# Fitting an antibody to the helical face of a bacterial transposase

This site on a bacterial transposase poses a problem of mixed chemistry. Its helices and neighboring loops set aromatic and aliphatic side chains among glutamates and arginines, so a binder must cover greasy surface without burying charges unpaired.

Target sequence: MLEPFIEQKSRQLIYYLSRFLRGRLPYRELHLFVWDTLEEWSHFRVRSWRPETLREQVFWHLLYQIEYWSEPELKQNLKVRRELRYCLRFLHGYGQIPSYCVGVRP

Starting antibody Fv: VH: QVQLVQSGAEVKKPGASVKVSCKASGYDFEYYLIHWVRQAPGQGLEWMGWIYPYTGKTNYAQKVQGRVTMTADTSTSTAYMDLRSLRSDDTAVYYCARAKLLQYKLVWGQGTTVTVSS VL: DIVMTQTPLSLSVTPGQPASISCKSSQSLSPSQSEASFYWYLQKPGQPPQLLIYEASNRASGVPDRFSGSGSGTDFTLKISRVEAEDVGIYYCMQALNLDVTFGQGTKVEIK

Co-folded model of the target and the binder:
């Protein structure tokens, strides 16, 4: 089901991306999470008449950003890292959503 | 920039095998799918399958299932497509193409002509 | 397997005139209101295919604005507002909904 999938993967994304940004998770583990999520999504594309929630839009944005930026940029680019942290904070339930954190279902 | 450079043209007899290489540069090779697509003379594009180099996972088109093996060597950033038991209708240009996991924009190699004739 | 059907298969166009190519898929390519998993490629003679349109309606970098894509679900269209000599080649639609890729048959576009 779509909503439990997004909720489960969002909790996992919070865990993996937070630890990666703090230097406590290797990049390959973050990328494997992205691959697993997208592979499961490819089998899980079910018909849904519900619009995306803001949380889901942020979830997809973060996945797009992880794939868009190189490993050195994710580790070293201060602007990229700051923007990721703000979007991630909103996903975790804190703060207000910045306009740059909105993504679309792949 | 992202580049896929393929091995040179091959001439084979029916029943032989061919192994085409695809050397990638300009991106993190192991994290994105490599697709193989062929095109017989005067025909359209035919998808053959993909490999995910990081895990070695593959998915083959039904038409070539059982005759194709796709592999990847992450130490050389090179993908391989091995097609066995060649027939004359395997004569084609074989392309490799890299796909990102999300936006499925393909970046193509230059193609490798494989000719199968007696 | 998702079948992609292009029409027409061949198109002969007077320079400067519009052209339109249709592609229909056997399944919806935008399930759950997702981005459409639908792409247009142009293969010029002797070259590998090159991306024109991604996700049904977005022009790839460097593609002239005379190319436009539209459609959703199962019905998609590529339009060329004014065909130029450099637009000659074979146009393919492509889907990648479940990581697997299929192509339409191709539409050959020529100048009269």
């Amino acid at each position: 089901m779509l909503e439990p999938f997004i909720e489960q993967k969002s909790r996992q994304l919070i865990y993996y991306l937070s630890r990666f940004l703090r230097g406590r998770l290797p990049y390959r583990e973050l990328h494997l999470f992205v691959w697993d999520t997208l592979e499961e999504w490819s089998h899980f594309r079910v018909r849904s008449w519900r619009p995306e929630t803001l949380r889901e839009q942020v979830f997809w944005h973060l996945l797009y950003q992880i794939e868009y930026w190189s490993e050195p940029e994710l580790k070293q680019n201060l602007k990229v890292r700051r923007e990721l942290r703000y979007c991630l904070r909103f996903l975790h339930g804190y703060g207000q959503i910045p306009s740059y954190c909105v993504g679309v279902r792949p | 920039q992202v580049q896929l450079v393929q091995s040179g043209a091959e001439v084979k007899k029916p029943g032989a095998s061919v192994k085409v290489s695809c050397k990638a540069s300009g991106y993190d090779f192991e994290y994105y799918l490599i697709h193989w697509v062929r095109q017989a003379p005067g025909q359209g594009l035919e998808w053959m399958g993909w490999i995910y180099p990081y895990t070695g996972k593959t998915n083959y088109a039904q038409k070539v299932q059982g005759r194709v093996t796709m592999t990847a060597d992450t130490s050389t950033s090179t993908a391989y497509m091995d097609l066995r038991s060649l027939r004359s209708d395997d004569t084609a240009v074989y392309y490799c193409a890299r796909a990102k996991l999300l936006q499925y924009k393909l970046v193509w190699g230059q193609g490798t002509t494989v000719t199968v004739s007696s | 397997d998702i079948v992609m059907t292009q029409t027409p298969l061949s198109l002969s166009v007077t320079p400067g005139q519009p052209a339109s190519i249709s592609c229909k898929s056997s399944q919806s390519l935008s399930p759950s209101q997702s981005e459409a998993s639908f792409y247009w490629y142009l293969q010029k003679p002797g070259q590998p295919p090159q991306l024109l349109i991604y996700e049904a309606s977005n022009r790839a970098s460097g593609v002239p604005d005379r190319f436009s894509g539209s459609g959703s679900g199962t019905d998609f269209t590529l339009k060329i507002s004014r065909v130029e000599a450099e637009d000659v080649g074979i146009y393919y639609c492509m889907q990648a909904l479940n990581l697997d890729v299929t192509f339409g048959q191709g539409t050959k576009v020529e100048i009269k």

Structures and outcomes alike came from computer prediction, with nothing measured in an assay. Binder residues are marked heavy or light and numbered sequentially along each chain. Each step was compared with the template, the best design up to that point.

## 1. Heavy Y54W, light S32P and light E35R

With heavy Y54W, light S32P and light E35R, predicted affinity increased, and this variant became the template. Light Arg35 added packing and a hydrogen bond with target Tyr64, while light Pro32 gave up serine's hydrogen bonds to target Val46, Ser48 and Arg105. Heavy Trp54 lay against target Arg28 and Leu32, as tyrosine had. No single change could be credited.

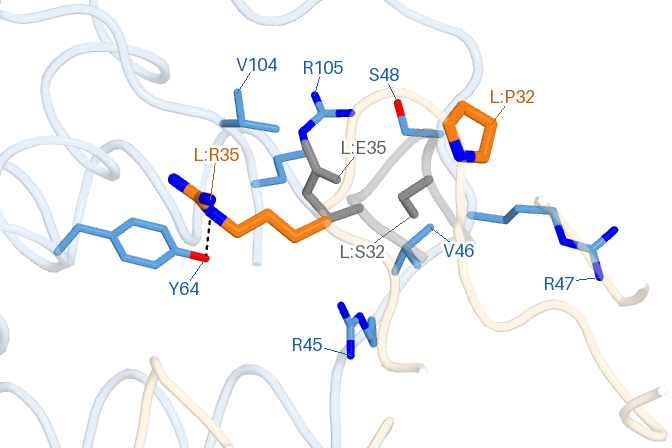
Light E35R and S32P are shown near target Ser48, Tyr64 and Arg105, with old side chains gray, new ones orange and target residues blue. These views use one predicted model apiece and draw its polar contacts as dashes; some don't hold up in repeat predictions, and the text doesn't count them.

## 2. Light R35L

Light R35L left predicted affinity about the same, and the template stood. Leucine lost the contacts with target Tyr64 but still touched target Val104 and paired its backbone with target Arg105. Arginine's reach to the tyrosine therefore seemed dispensable.

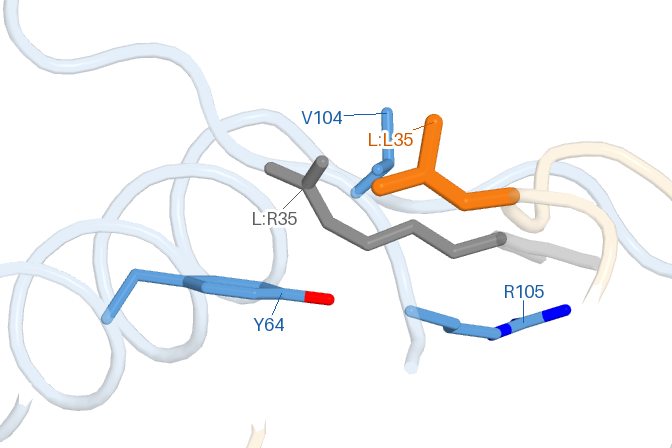
Light R35L is shown beside target Tyr64, Val104 and Arg105.

## 3. Heavy Y52W, L101K and L102A

Heavy Y52W, L101K and L102A were predicted to destabilize the complex severely and were dropped. In the template, heavy Tyr52 and Leu101 rested on target Trp35, and heavy Leu102 nestled among target Leu38, Leu63 and Tyr64. The variant could not be placed reliably. Added bulk, a buried charge or lost packing could each have contributed.

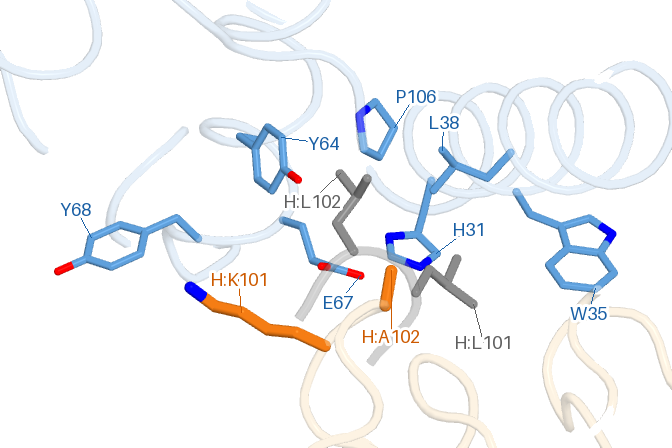
Heavy L102A and L101K are overlaid on the template's pose near target Trp35, Leu38 and Tyr64.

## 4. Heavy L102R and light P31Y

The predicted effect of heavy L102R with light P31Y was strongly negative, and neither was kept. No trustworthy binding geometry emerged. Arginine plausibly suited the largely nonpolar surroundings of heavy Leu102 poorly. Light Pro31 had made no consistent contact, but replacing it could have altered its loop.

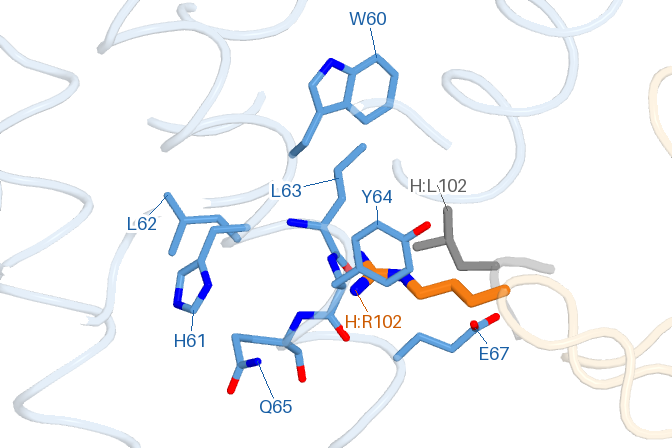
Heavy L102R is overlaid on the template's pose near target Leu63, Tyr64 and Glu67.

## 5. Heavy L101I and light R35Q

The variant with heavy L101I and light R35Q was expected to be a much weaker binder and was set aside. Isoleucine preserved leucine's contacts with target Trp35, Leu38 and Glu67. Glutamine lost target Tyr64, a loss tolerated in step 2, and heavy Trp54 came off target Leu32. These differences did not readily explain so large a drop.

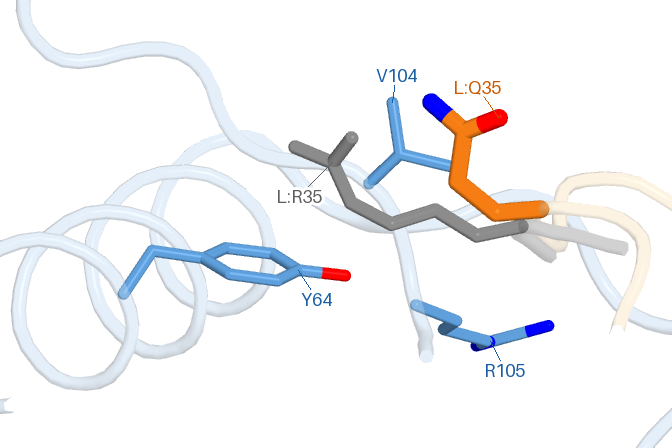
Light R35Q appears with target Tyr64, Val104 and Arg105.

## 6. Light L99Y

Light L99Y had a neutral predicted effect and was not adopted. Leucine had touched target Trp35 and Ser42, whereas tyrosine touched only the serine, suggesting some latitude at this CDR-L3 position.

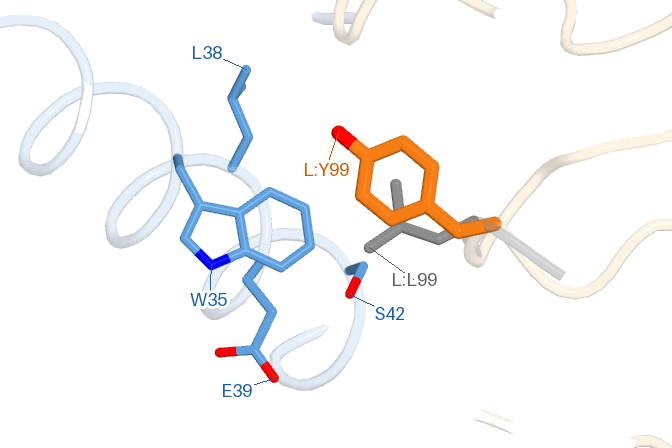
Light L99Y is shown near target Trp35 and Ser42.

## 7. Heavy Y52K and T55I

Heavy Y52K and T55I together sharply decreased predicted affinity, leaving the template in place. Heavy Tyr52 had leaned on target Trp35, while heavy Thr55 had no regular partner. The variant's placement was too uncertain to read contacts from. A charge beside the tryptophan may have been costly, but this step did not separate the changes.

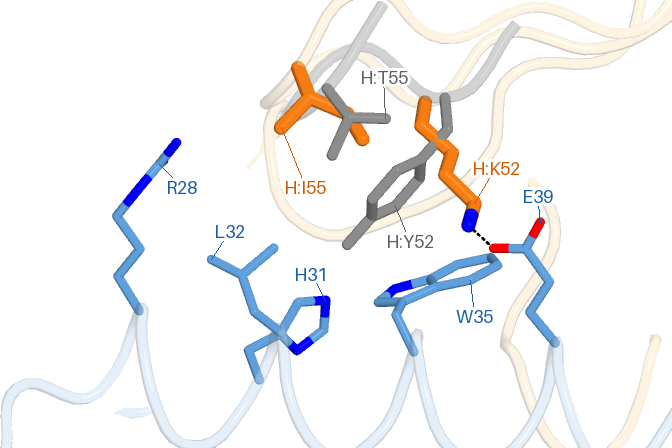
Heavy Y52K and T55I are drawn with target His31, Leu32 and Trp35.

## 8. Heavy Y31S

Heavy Y31S was predicted to destabilize the complex and was discarded. The tyrosine had spanned target Tyr27, Arg28 and His31, but serine reached only the histidine. A new salt bridge from heavy Asp28 to target Arg28 apparently could not make up for the broad surface of the ring.

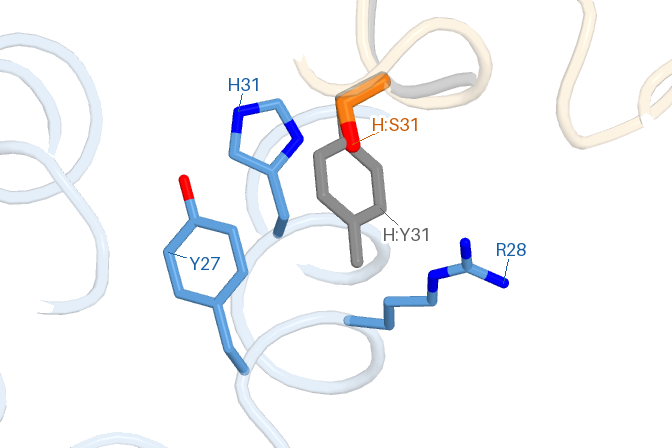
Heavy Y31S is shown against target Tyr27, Arg28 and His31.

## 9. Heavy Y31F, light S34G and light S37W

Combining heavy Y31F with light S34G and S37W had a negative predicted effect, so the template stayed. Phenylalanine kept tyrosine's packing partners, and light Gly34, like serine, only grazed the target. Light Trp37 gained contact with target Arg45 and Pro106, while light Leu99 lost target Ser42. The contacts did not single out a cause.

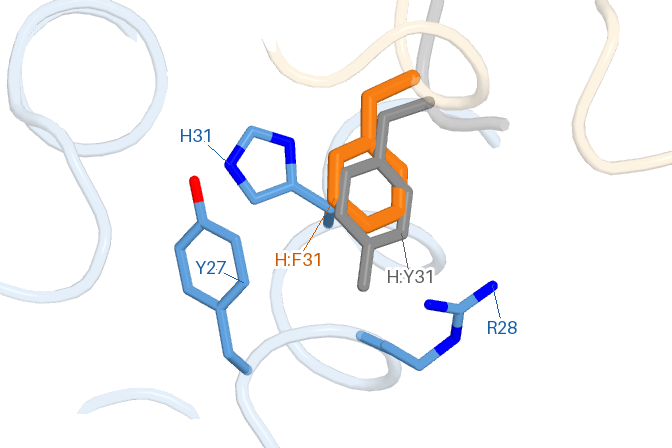
Heavy Y31F appears beside target Tyr27, Arg28 and His31.

## 10. Heavy W54L

Heavy W54L was predicted to stabilize the complex and was carried into the template. Leucine met the same target residues as tryptophan, Arg28 and Leu32, so the contacts alone did not explain the gain. Perhaps the smaller aliphatic side chain fitted more easily against this helix.

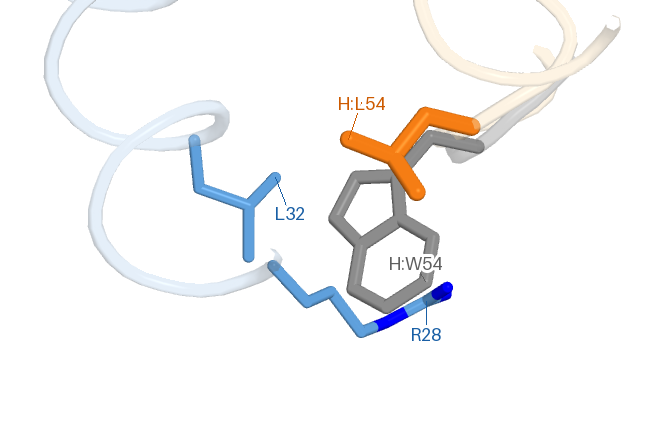
Heavy W54L is shown with target Arg28 and Leu32.

## 11. Light D100L

After light D100L, predicted affinity was essentially unchanged, and the template was retained. Neither aspartate nor leucine engaged the target consistently, which probably explains why removing the charge mattered little.

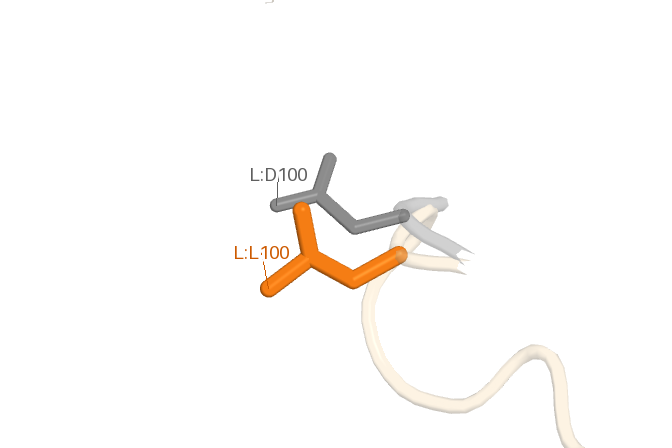
Light D100L is shown with no target residue near enough to draw.

## 12. Light S30P and R35E

With light S30P and R35E, the design was expected to be a stronger binder, and it became the template. Light Pro30 settled against target Trp49, where serine had made no lasting contact. Light position 35, a glutamate again, let go of target Tyr64, Val104 and Arg105. Elsewhere, hydrogen bonds formed from heavy Tyr52 to target His31 and from heavy Lys100 to the backbone of target Tyr68. Proline often stacks well on tryptophan, but the gain belonged to the pair of changes.

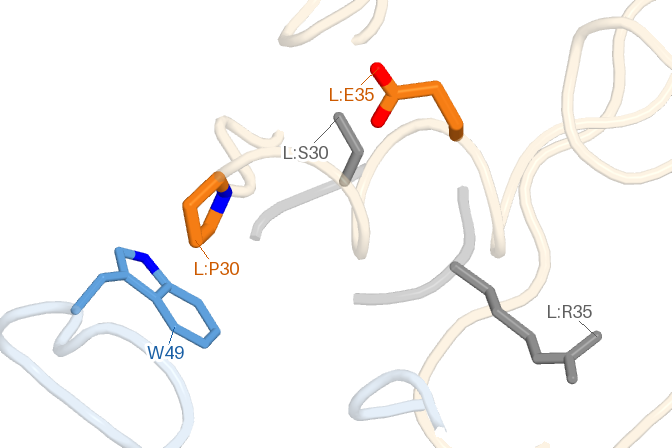
Light R35E and S30P are shown with target Trp49, the old binder overlaid on the new pose.

## 13. Heavy Y52M

The predicted effect of heavy Y52M was neutral, so tyrosine stayed. Methionine still covered target Trp35 but lost the side-chain hydrogen bond to target His31, which bonded to the backbone of heavy Tyr31 instead. Nonpolar packing seemed to matter more here than the ring or its hydroxyl.

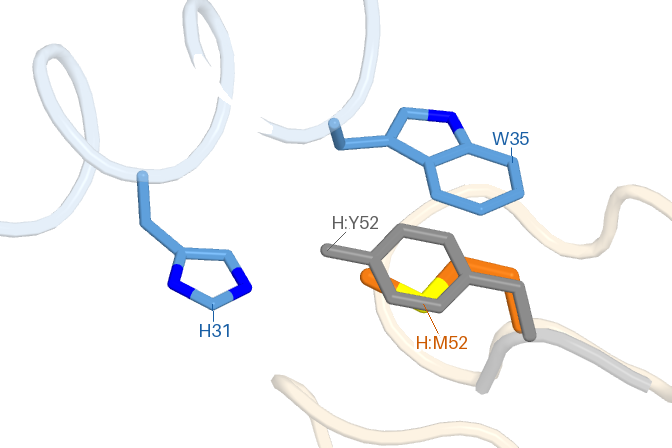
Heavy Y52M is drawn beside target His31 and Trp35.

## 14. Heavy T55I

Heavy T55I alone made no clear difference to predicted affinity and was not kept. Isoleucine pressed against target Trp35, which threonine had only brushed, but the salt bridge between heavy Glu30 and target Arg28 disappeared. This tolerance pointed to heavy Y52K as the likelier problem in step 7, although the template had since changed.

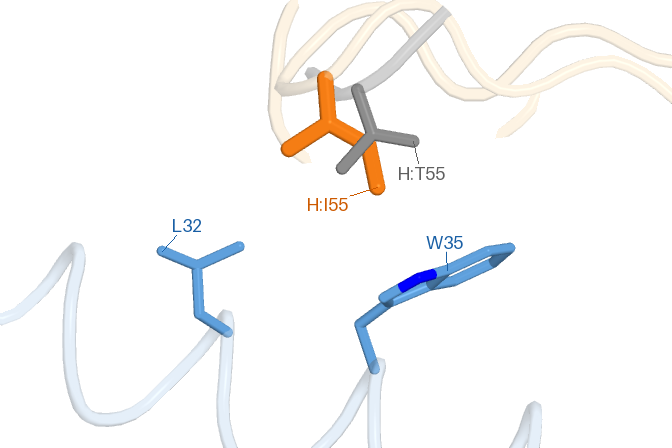
Heavy T55I appears near target Leu32 and Trp35.

## 15. Heavy Q103Y

The heavy Q103Y variant was expected to bind about as well as the template and did not replace it. Glutamine had skimmed target Tyr64, Glu67 and Tyr68. Tyrosine packed against them and hydrogen-bonded to the backbone of target Tyr64, while heavy Tyr32 lost target Glu67. More local contact brought no evident net benefit.

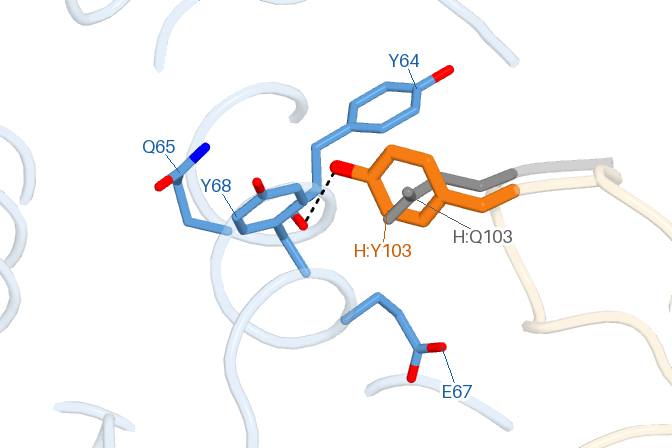
Heavy Q103Y is shown with target Tyr64, Glu67 and Tyr68.

## 16. Heavy L101V

Heavy L101V decreased predicted affinity, so leucine remained. Valine held on to target Trp35, Leu38 and Glu67 but no longer reached target His31. Both valine and the isoleucine of step 5 branch next to the backbone, suggesting that this position favored leucine's shape as well as its greasiness.

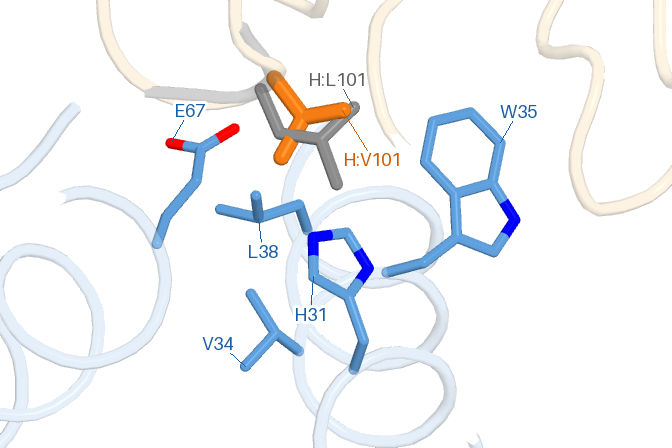
Heavy L101V is drawn among target His31, Trp35, Leu38 and Glu67.

## 17. Heavy K57L and L102F

Heavy K57L and L102F were predicted to destabilize the complex greatly and were not carried forward. Heavy Leu57 stayed on target Trp35 but could not form lysine's salt bridge with target Glu39. Heavy Phe102 lost leucine's contacts with target Leu63 and Pro106, and the binder shifted. The missing charge pair, an ill-fitting ring or both may have been responsible.

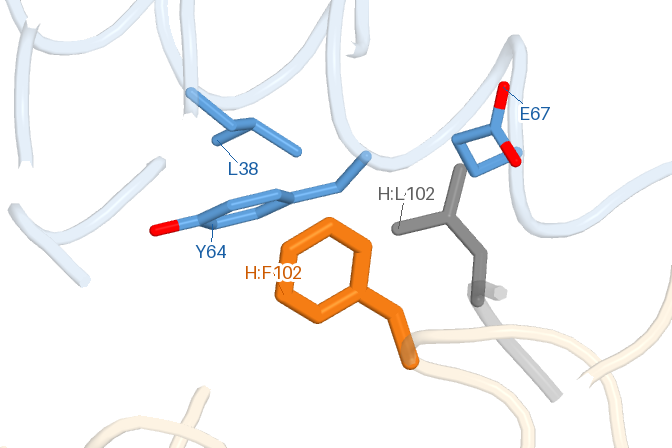
Heavy L102F is shown near target Leu38, Tyr64 and Glu67, the old binder overlaid on the new pose.

## 18. Light P32A

Light P32A left predicted affinity roughly level, and the template was unchanged. Alanine touched target Val104 just as proline had, so the proline ring appeared unnecessary here.

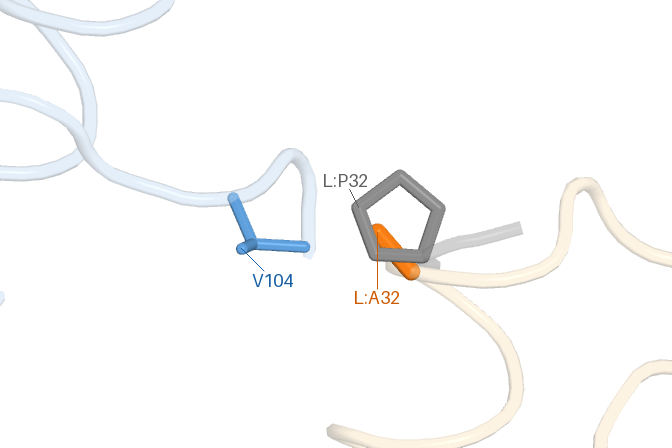
Light P32A is shown beside target Val104.

## The resulting design and what the predictions favor

The best design was the template from step 12, expected to be a far stronger binder than the start and modelled with a confident interface. It differed from the start by heavy Y54L, light S30P and light S32P.

Final sequence: VH: QVQLVQSGAEVKKPGASVKVSCKASGYDFEYYLIHWVRQAPGQGLEWMGWIYPLTGKTNYAQKVQGRVTMTADTSTSTAYMDLRSLRSDDTAVYYCARAKLLQYKLVWGQGTTVTVSS VL: DIVMTQTPLSLSVTPGQPASISCKSSQSLPPPQSEASFYWYLQKPGQPPQLLIYEASNRASGVPDRFSGSGSGTDFTLKISRVEAEDVGIYYCMQALNLDVTFGQGTKVEIK

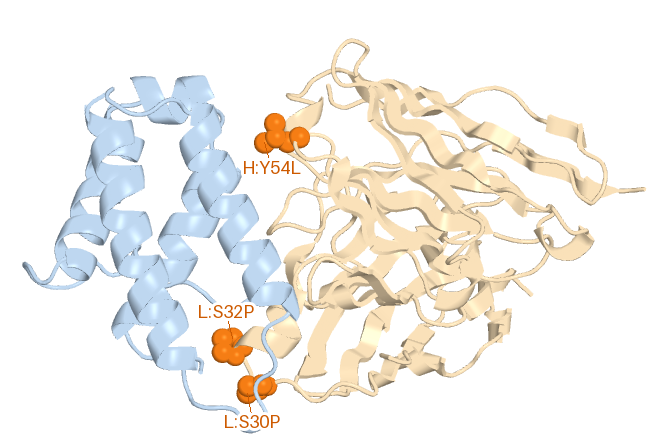
The final complex is shown with the target pale blue, the binder pale orange and side chains that differ from the start as orange spheres.

The predictions favor a nonpolar center, with heavy Leu101 against target Trp35 and Leu38 and heavy Leu102 among target Leu38, Leu63, Tyr64 and Pro106. Every variant replacing either leucine fared worse, although heavy Leu102 was never changed alone. Around them, the models favor a broad ring at heavy 31, tyrosine or methionine at heavy 52, and leucine over tryptophan at heavy 54. Heavy Lys57 paired with target Glu39 and light Pro30 on target Trp49 also look worth keeping, though both were tested only alongside other changes.

The same predictions argue against shrinking heavy 31 to serine or placing a beta-branched side chain at heavy 101 and, less directly, against positive charge at heavy 52, 101 or 102. Extra contacts at heavy 55 and 103 brought no clear gain, so this target appears to reward a well-fitted center more than added contact around it.